# Designing a minibinder against a DinB-like protein

The target is a DinB-like domain-containing protein from a Saprospirales bacterium.

Target sequence: MLLPFEAIIVNRRIFLSMLENYSLEQLNFIPKGYSNNIFWNIAHSVASMQLLVYSLSNSNWRIPKEIVKGYRNGTRPDRLYTQEEVDAVKSILVSSAEQCEKDYNDGYFGDYKGFSTATGFDMNSIEDAINFNLYHEGLHMGYILAIKRFLADIV

Starting binder sequence: SLEEQYQEALAKNKEMAERMGLTEKEIKKLMKKIRKLPAKSPDDLYKKGLAVIFDYDFFGDYFN

A model of the two together, with the target as the first chain:
């Protein structure tokens, strides 16, 4: 069975490059009609892996709880993010995905109770959660690419 | 008892919502919805509750 850790880690490196190459103002920018910014989408992807893979398998998070709780679904930018907050996410962006692969290989994850989503995903195993994580990070990459189109006037 | 088993299923749903990092306000809202789910057994209630929590966390404003 092939799990998508290589693709997830490639995506995390792309996210890291974005954090390195966009200004803080660009990372904070929320286009008219949008609810979030580039930075939130990246940080949300990091937080969401902890929920999808760790929480749903009854396993403890591997990153600081303030990052998980600060960027999970149901949060939104309600103030400008600081460079310190960006740097905190940068410092764990790739390593959190690498740790997830290590934890999978080490048998760290607990029992995964199966369920089916209203949208048609069958979440019956830790492997299903890891596959869904790749899909979910792809959706947030798509949001970022849409926001990116509005940055021409932002320095 | 069966009623105790249903209450245990609801407690497990609440615990999972807490592990997903939901606020007390969000948990209260979702638990009201979960208590009303048509379930054939305590295990069925637990599984349907997980789906409600999951969908709230991952599909809310997905296509905005």
């Amino acid at each position: 069975m092939l799990l998508p850790f290589e693709a997830i880690i490639v995506n995390r490196r792309i996210f890291l490059s974005m954090l390195e190459n966009y200004s803080l103002e660009q990372l904070n920018f929320i286009p008219k009609g949008y609810s979030n910014n580039i930075f939130w989408n990246i940080a949300h992807s990091v937080a969401s892996m902890q929920l999808l893979v760790y929480s749903l398998s009854n396993s403890n998070w591997r990153i600081p709880k303030e990052i998980v709780k600060g960027y999970r679904n149901g949060t939104r930018p309600d103030r400008l993010y600081t460079q310190e907050e960006v740097d905190a996410v940068k410092s764990i962006l790739v390593s959190s995905a690498e740790q997830c692969e290590k934890d999978y290989n080490d048998g760290y994850f607990g029992d995964y109770k199966g369920f089916s989503t209203a949208t048609g995903f069958d979440m019956n195993s830790i492997e299903d959660a890891i596959n869904f994580n790749l899909y979910h990070e792809g959706l947030h990459m798509g949001y970022i690419l849409a926001i990116k189109r509005f940055l021409a006037d932002i320095v | 008892s069966l009623e105790e088993q249903y209450q245990e299923a609801l407690a497990k749903n609440k615990e999972m919502a807490e592990r997903m990092g939901l606020t007390e306000k969000e948990i209260k809202k979702l638990m009201k919805k979960i208590r009303k789910l048509p379930a054939k057994s305590p295990d069925d209630l637990y599984k349907k509750g997980l789906a409600v929590i999951f969908d709230y966390d991952f599909f809310g404003d997905y296509f905005n």

All structures and binding changes described here are computed predictions, not measurements.

## Binder helix 3 and its neighbors on the target

Problem: Classify the predicted effect of the binder substitution K47S on affinity: enhancing, neutral, or detrimental?

Solution: Enhancing. Lys47, in helix 3, lies against target Lys113, whereas Ser47 hydrogen-bonds to the backbone of target Gly114. The gain plausibly comes from trading a like-charge pairing for a short polar contact. This design becomes the incumbent, the best so far and the basis for further substitutions.

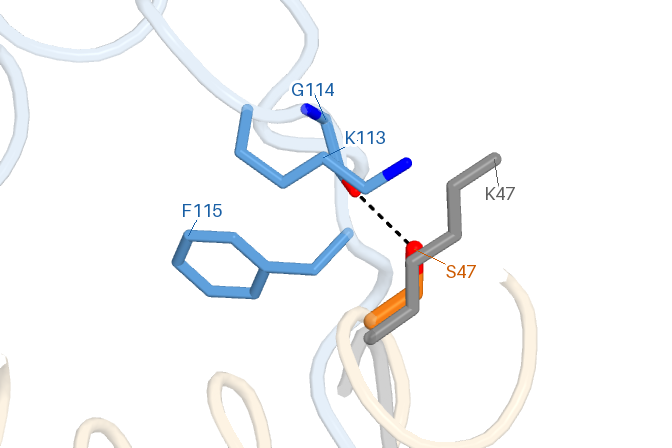
K47S near target Lys113, Gly114 and Phe115, with the old side chain gray, the new one orange and target residues blue. Only one of the repeated predictions is pictured each time, with dashes for its possible hydrogen bonds; the text counts only contacts that most of the models share.

Problem: Would F54Y, Y56H and D61L together hurt the binder's predicted grip?

Solution: Yes, severely, and no reliable pose emerges. In the incumbent, Phe54 nestles among target Leu52, Leu56, Phe115, Thr117, Met123 and Phe132. The binder's Tyr56 makes a backbone hydrogen bond to target Asn73, which loop residue Asp61 only grazes. Adding a hydroxyl within the greasy pocket could be costly, but the three substitutions cannot be judged separately.

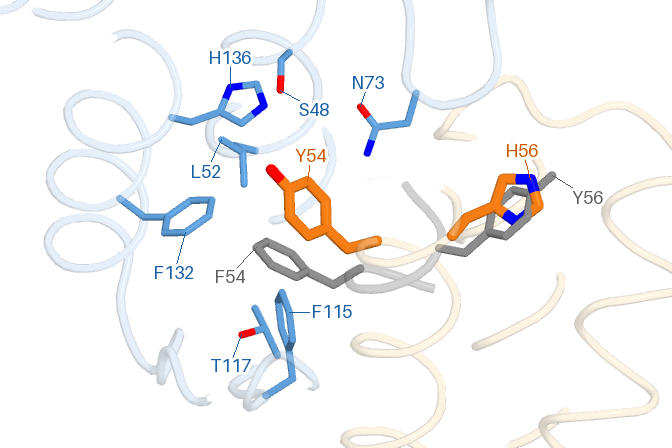
F54Y and Y56H with target Leu52, Asn73, Phe115 and Phe132.

Problem: Suppose D57L were introduced. What would happen to predicted binding?

Solution: It would likely improve. Leu57 keeps the aspartate's backbone hydrogen bond to target Asn73 and adds packing against that residue. Elsewhere, binder Met20 gains contact with target Ser55, and binder Tyr62 with target Thr119. Leucine probably covers this surface without the cost of partly burying a charge. D57L joins the incumbent.

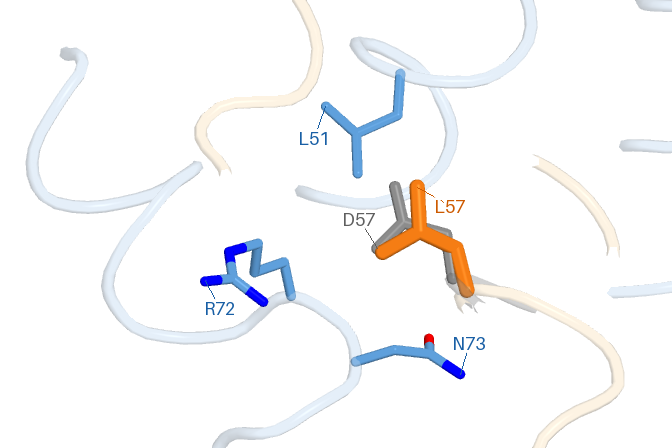
D57L beside target Leu51, Arg72 and Asn73.

Problem: Is L57I predicted to be enhancing, neutral, or detrimental?

Solution: Detrimental. The backbone bond to target Asn73 survives, but the packing disappears. Isoleucine branches closer to the backbone than leucine, so shape seems to matter here as well as hydrophobicity. Leu57 stays.

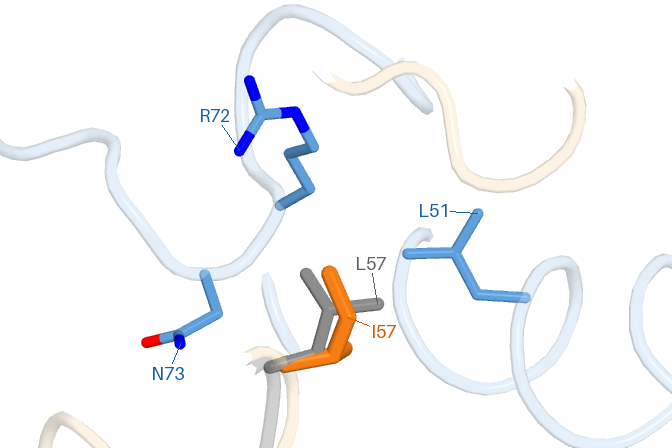
L57I beside target Leu51, Arg72 and Asn73.

Problem: Would F58Y weaken the modelled interaction?

Solution: Yes, it would. Binder Phe58 rests against target Leu52, Phe132 and His136. Tyrosine retains these partners, touches target Asn73 and hydrogen-bonds to target Ser48, while binder Met20 loses target Ser55. The new bond may not repay the cost of accommodating a hydroxyl, and the incumbent stands.

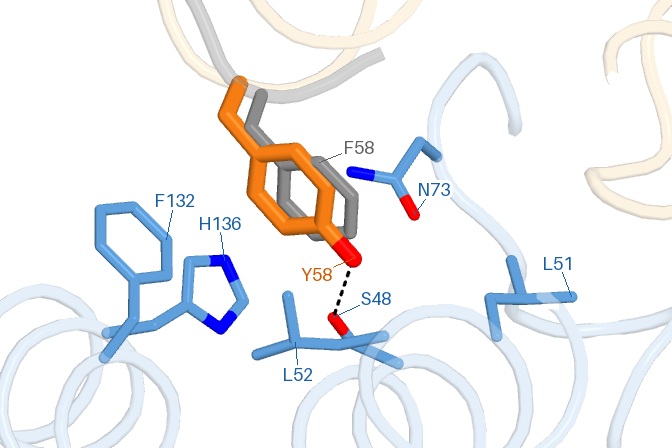
F58Y among target Ser48, Leu52, Asn73, Phe132 and His136.

Problem: Suppose the binder carried A51L. How would its predicted binding respond?

Solution: It would weaken sharply, leaving no trustworthy pose. Ala51 sits against Phe115 on a target strand. Its methyl group probably fills the available room, so leucine would hold helix 3 away from the surface. Alanine remains.

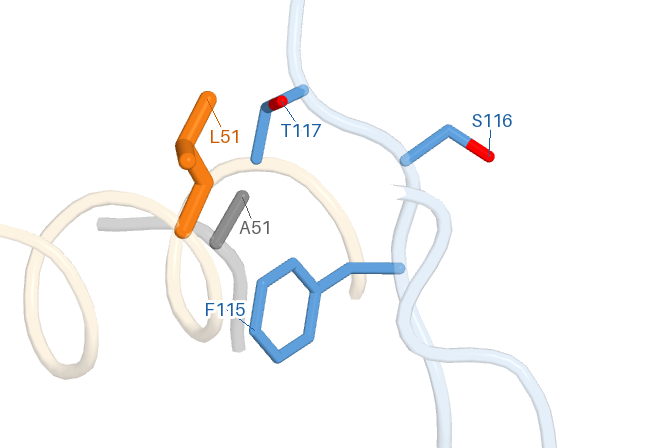
A51L against target Phe115, Ser116 and Thr117.

Problem: Classify the combined effect of Q5E, Y56W and F58M on predicted affinity.

Solution: Neutral. Position 5, in helix 1, has no lasting target contact in either form. Unlike the incumbent's Tyr56, Trp56 holds a steady backbone bond to target Asn73 and packs against target Gly74. Met58 keeps the phenylalanine's partners and adds a backbone bond to target His136.

Binder Ala51 and Phe59 also gain contacts, but binder Arg19 loses its backbone bond to target Ser55 and its packing on target Asn58, and binder Phe54 loses target Leu56. Gains and losses may cancel, and the incumbent is unchanged.

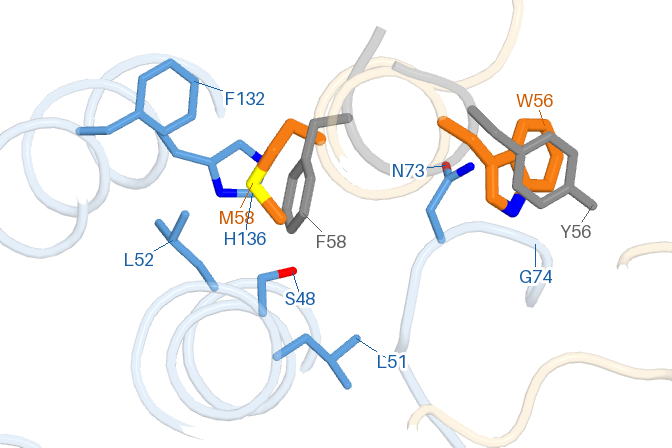
F58M and Y56W with target Leu52, Asn73, Gly74, Phe132 and His136.

Problem: Would D43R, L57N and F58W together loosen the computed grip?

Solution: Yes, greatly. Arg43 forfeits the salt bridge between binder Asp43 and target Lys113. Asn57 keeps the backbone bond to target Asn73 but lacks leucine's packing. Bulky Trp58 adds target Leu51 to the existing partners at that position. The charge reversal and lost packing are plausible causes, though neither is isolated, and the set is discarded.

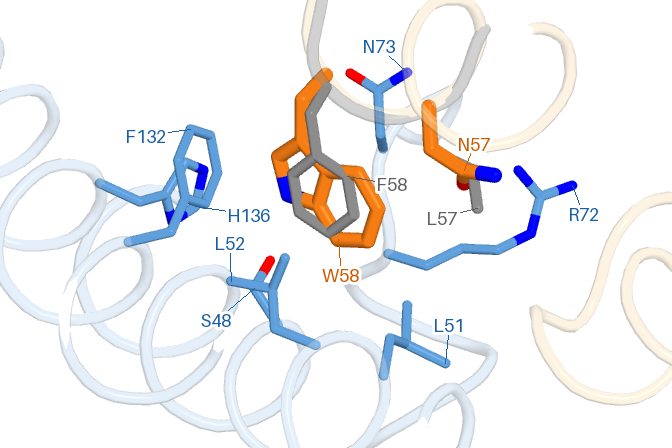
F58W and L57N with target Leu51, Leu52, Asn73, Phe132 and His136.

## Helix 1, helix 2 and the loop between them

Problem: Suppose M16L were introduced. What would the prediction show?

Solution: Much weaker binding. Met16, in helix 1, spans target Ser55 and Leu56, while leucine reaches only the latter. Nearby binder Arg19 loses its backbone bond to target Ser55 and its packing on target Asn58, and new contacts from binder Phe58, Phe59 and Tyr62 do not compensate. Methionine's reach and flexibility seem to seat this helix, so it stays.

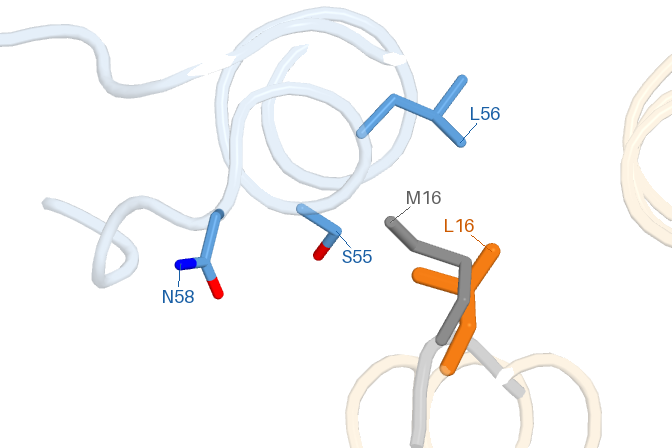
M16L near target Ser55, Leu56 and Asn58.

Problem: Should T23D be expected to enhance, preserve, or reduce affinity?

Solution: It should roughly preserve it. Threonine and aspartate at this loop position both merely brush target Arg72. An opposite charge nearby apparently adds little without forming a salt bridge. The incumbent keeps Thr23.

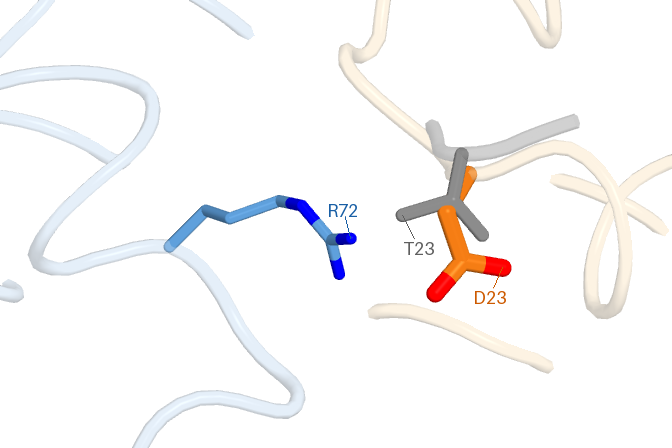
T23D near target Arg72.

Problem: Would E26K hurt the binder's predicted hold?

Solution: Yes, badly. Glu26, in helix 2, forms a salt bridge with target Arg72, whereas lysine finds no stable partner. The binder shifts, losing contacts as far away as its Tyr62 and Phe63. The charge pair probably helps fix the whole orientation, and Glu26 is retained.

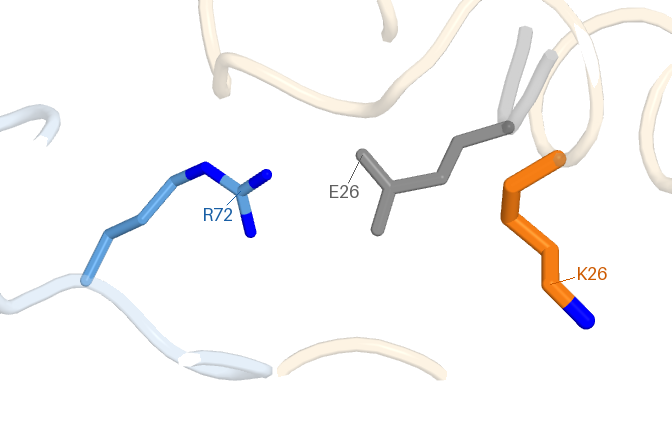
E26K near target Arg72.

## The Lys113, His136 and Arg72 patches of the target

Problem: Suppose L50H were made. What would happen to modelled binding?

Solution: It would drop steeply. Leu50, in helix 3, packs against target Lys113 and Phe115, but histidine keeps only Phe115. Binder Ser47 also loses its bond to target Gly114. A polar ring seems a poor match for a surface made of phenylalanine and lysine's hydrocarbon stem. Leu50 stays.

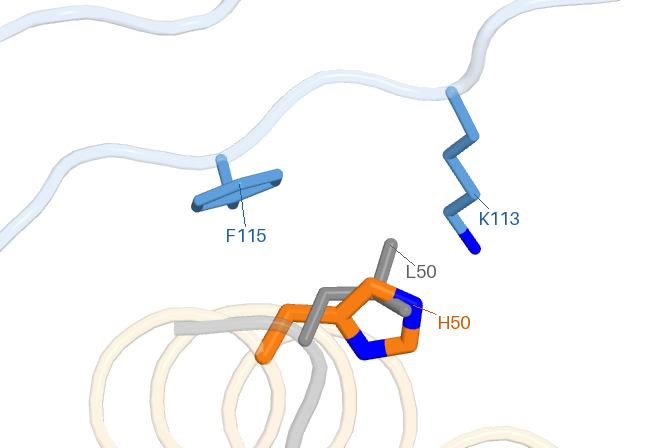
L50H against target Lys113 and Phe115.

Problem: Classify the predicted effect of combining G21K, Y46H and L50V.

Solution: Strongly detrimental, with no dependable pose. In the incumbent, loop residue Gly21 makes a backbone bond to target Arg72, while Tyr46 and Leu50 both lean on target Lys113. Lysine might repel the arginine, and the two smaller side chains might loosen the packing. Blame cannot be divided, and none is kept.

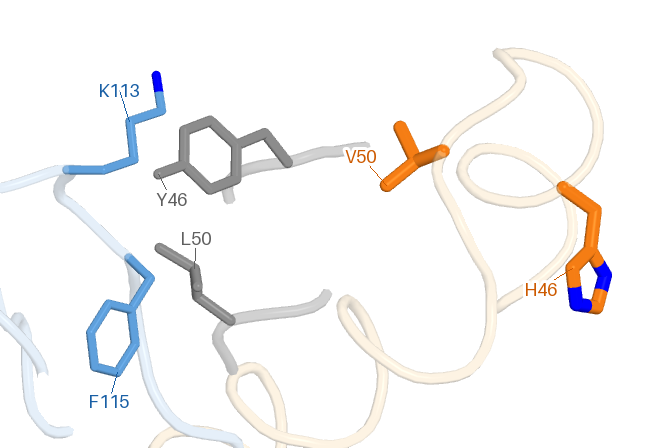
L50V and Y46H, overlaid on the incumbent's pose, with target Lys113 and Phe115.

Problem: Would F58R weaken predicted binding?

Solution: Yes, by a wide margin. Arginine gives up the packing with target Leu52, Phe132 and His136 and just skims target Asn73. The binder moves, breaking the salt bridge from its Asp43 and the hydrogen bond from its Ser47. This largely nonpolar pocket appears inhospitable to a charge, and the incumbent stands.

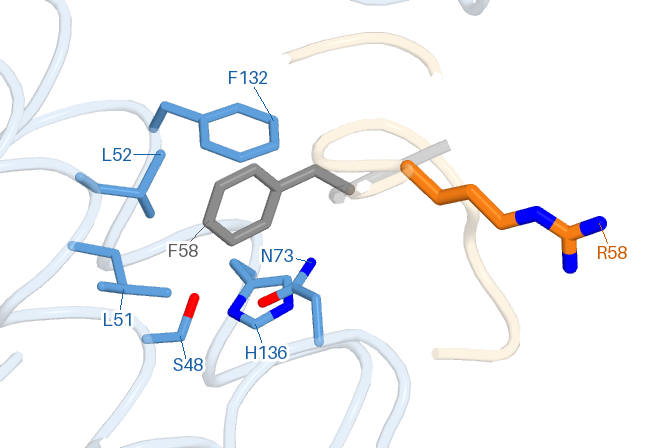
F58R with target Leu52, Asn73, Phe132 and His136.

Problem: Suppose L22F were introduced. What would be expected of binding?

Solution: It would probably weaken. Loop residue Leu22 only lightly touches target Arg72, and phenylalanine packs against it more fully. However, binder Asp55 loses a hydrogen bond to the backbone of target Ala118, and binder Phe59 and Tyr62 lose target Thr119. The larger ring may buy a local contact at the expense of the overall fit. Leu22 remains.

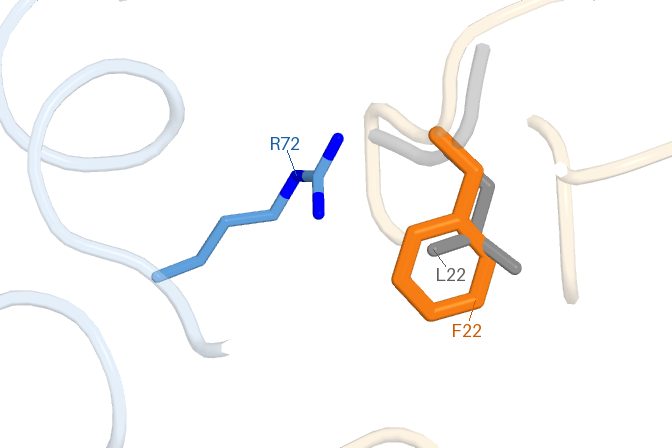
L22F beside target Arg72.

## Helix 1 and the far end of helix 3

Problem: Are A17M, Y56W and F58M together predicted to be enhancing, neutral, or detrimental?

Solution: Enhancing. Position 17, in helix 1, makes no steady target contact before or after. Trp56 gains a backbone bond to target Asn73 and packs against target Asn73 and Gly74. Met58 preserves the pocket contacts and adds a backbone bond to target His136. Binder Phe59 now reaches target Tyr135 and Leu139, although binder Arg19 and Ser47 give up some contacts.

The same substitutions at 56 and 58 are neutral alongside Q5E. Either Met17 helps indirectly or Glu5 masks a gain, and the contacts do not settle which. All three substitutions enter the incumbent.

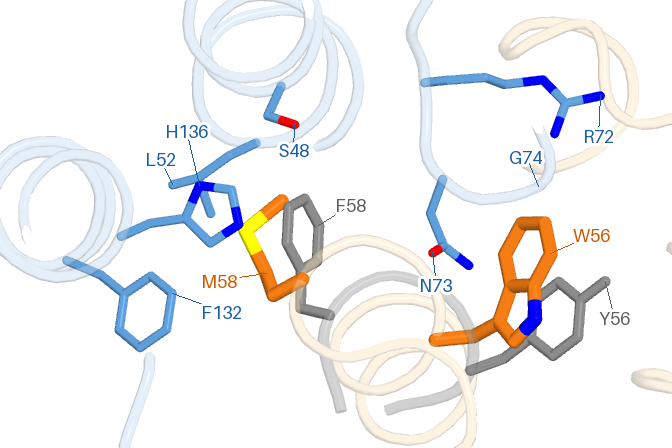
F58M and Y56W with target Leu52, Asn73, Gly74, Phe132 and His136.

Problem: Would D43S, A51L and M58I together hurt the modelled grip?

Solution: Yes, considerably. Ser43 cannot maintain the salt bridge to target Lys113. Binder Leu51 touches target Thr117 but loses alanine's contact with target Phe115. Ile58 keeps the pocket packing without the backbone bond to target His136. A51L is suspect because it is also damaging alone, but all three may contribute, and the incumbent holds.

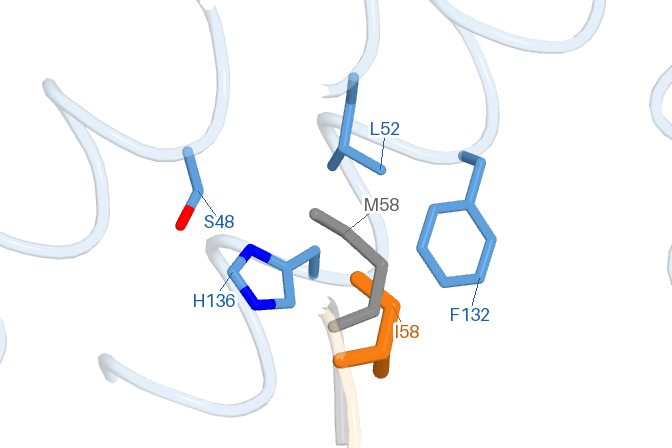
M58I among target Ser48, Leu52, Phe132 and His136.

Problem: Suppose D55A were introduced. What would happen to computed binding?

Solution: It would fall sharply, with no credible pose. Binder Asp55 rests against target Thr117 and, in earlier designs, hydrogen-bonds to the backbone of target Ala118. Alanine may be too short and nonpolar for this spot, though that modest contact does not fully explain so large a loss. Asp55 stays.

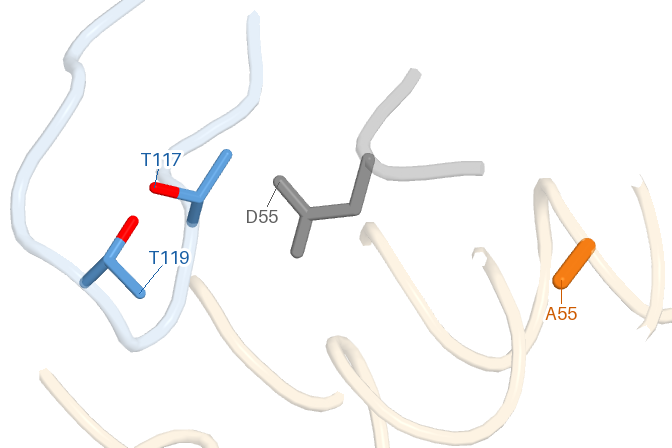
D55A, overlaid on the incumbent's pose, with target Thr117 and Thr119.

Problem: Classify the effect of M58F on predicted affinity.

Solution: Detrimental. Phenylalanine keeps methionine's packing partners and adds target Ser48, but the backbone bond to target His136 disappears and binder Phe59 loses target Leu139. This single reversion shows that the prediction favors Met58 in this background, perhaps because a flexible chain lets the helix end settle closer. Met58 is kept.

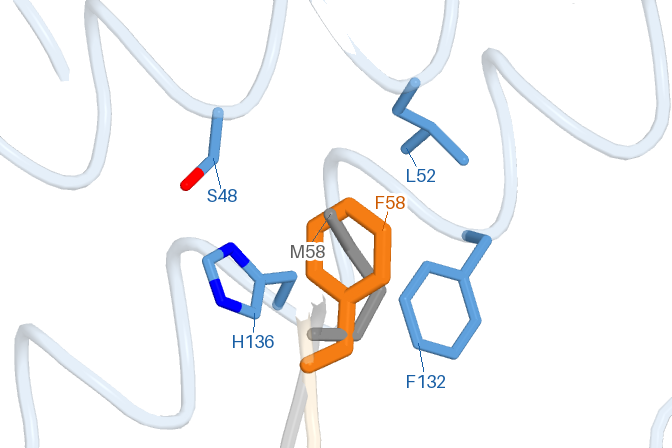
M58F among target Ser48, Leu52, Phe132 and His136.

## What this target wants from a binder

The best design carries A17M, K47S, Y56W, D57L and F58M. Its modelled interface is confident, and it is predicted to bind far better than the starting design.

Final binder sequence: SLEEQYQEALAKNKEMMERMGLTEKEIKKLMKKIRKLPAKSPDDLYSKGLAVIFDWLMFGDYFN

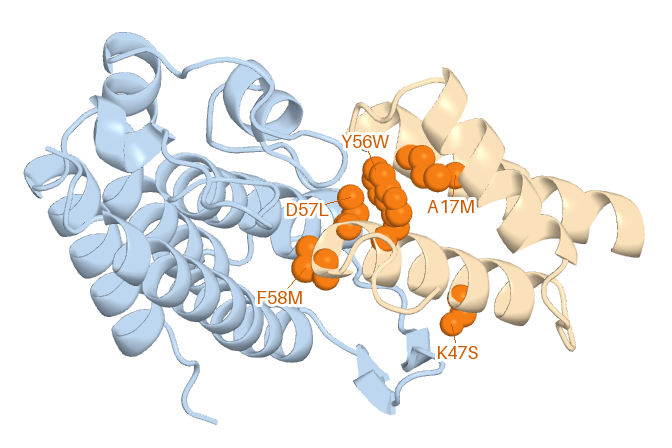
The final complex, with the target pale blue, the binder pale orange and side chains that differ from the start as orange spheres.

The predictions favor a closely fitted, nonpolar face on helix 3. Binder Phe54, Met58 and Phe59 cover the target surface around Leu52 and Phe132, while binder Leu50 and a small Ala51 meet target Phe115. Position 57 does best with leucine, which ends up against target Leu51. Binder Trp56 lies on target Asn73 and Gly74, though its own contribution is not isolated. In helix 1, flexible Met16 and Met20 cover target Ser55 and Leu56.

Around that core, the predictions favor specific polar partners: binder Glu26 for target Arg72, Asp43 for target Lys113, Ser47 for the backbone of target Gly114, and Asp55 beside target Thr117.

They disfavor positive charges facing the target's Arg72 or Lys113, tyrosine or arginine at binder position 58, histidine at 50, and extra bulk at 51 or 22. Even conservative swaps such as M16L and L57I lower predicted affinity, and an added contact is no guarantee of a better overall fit.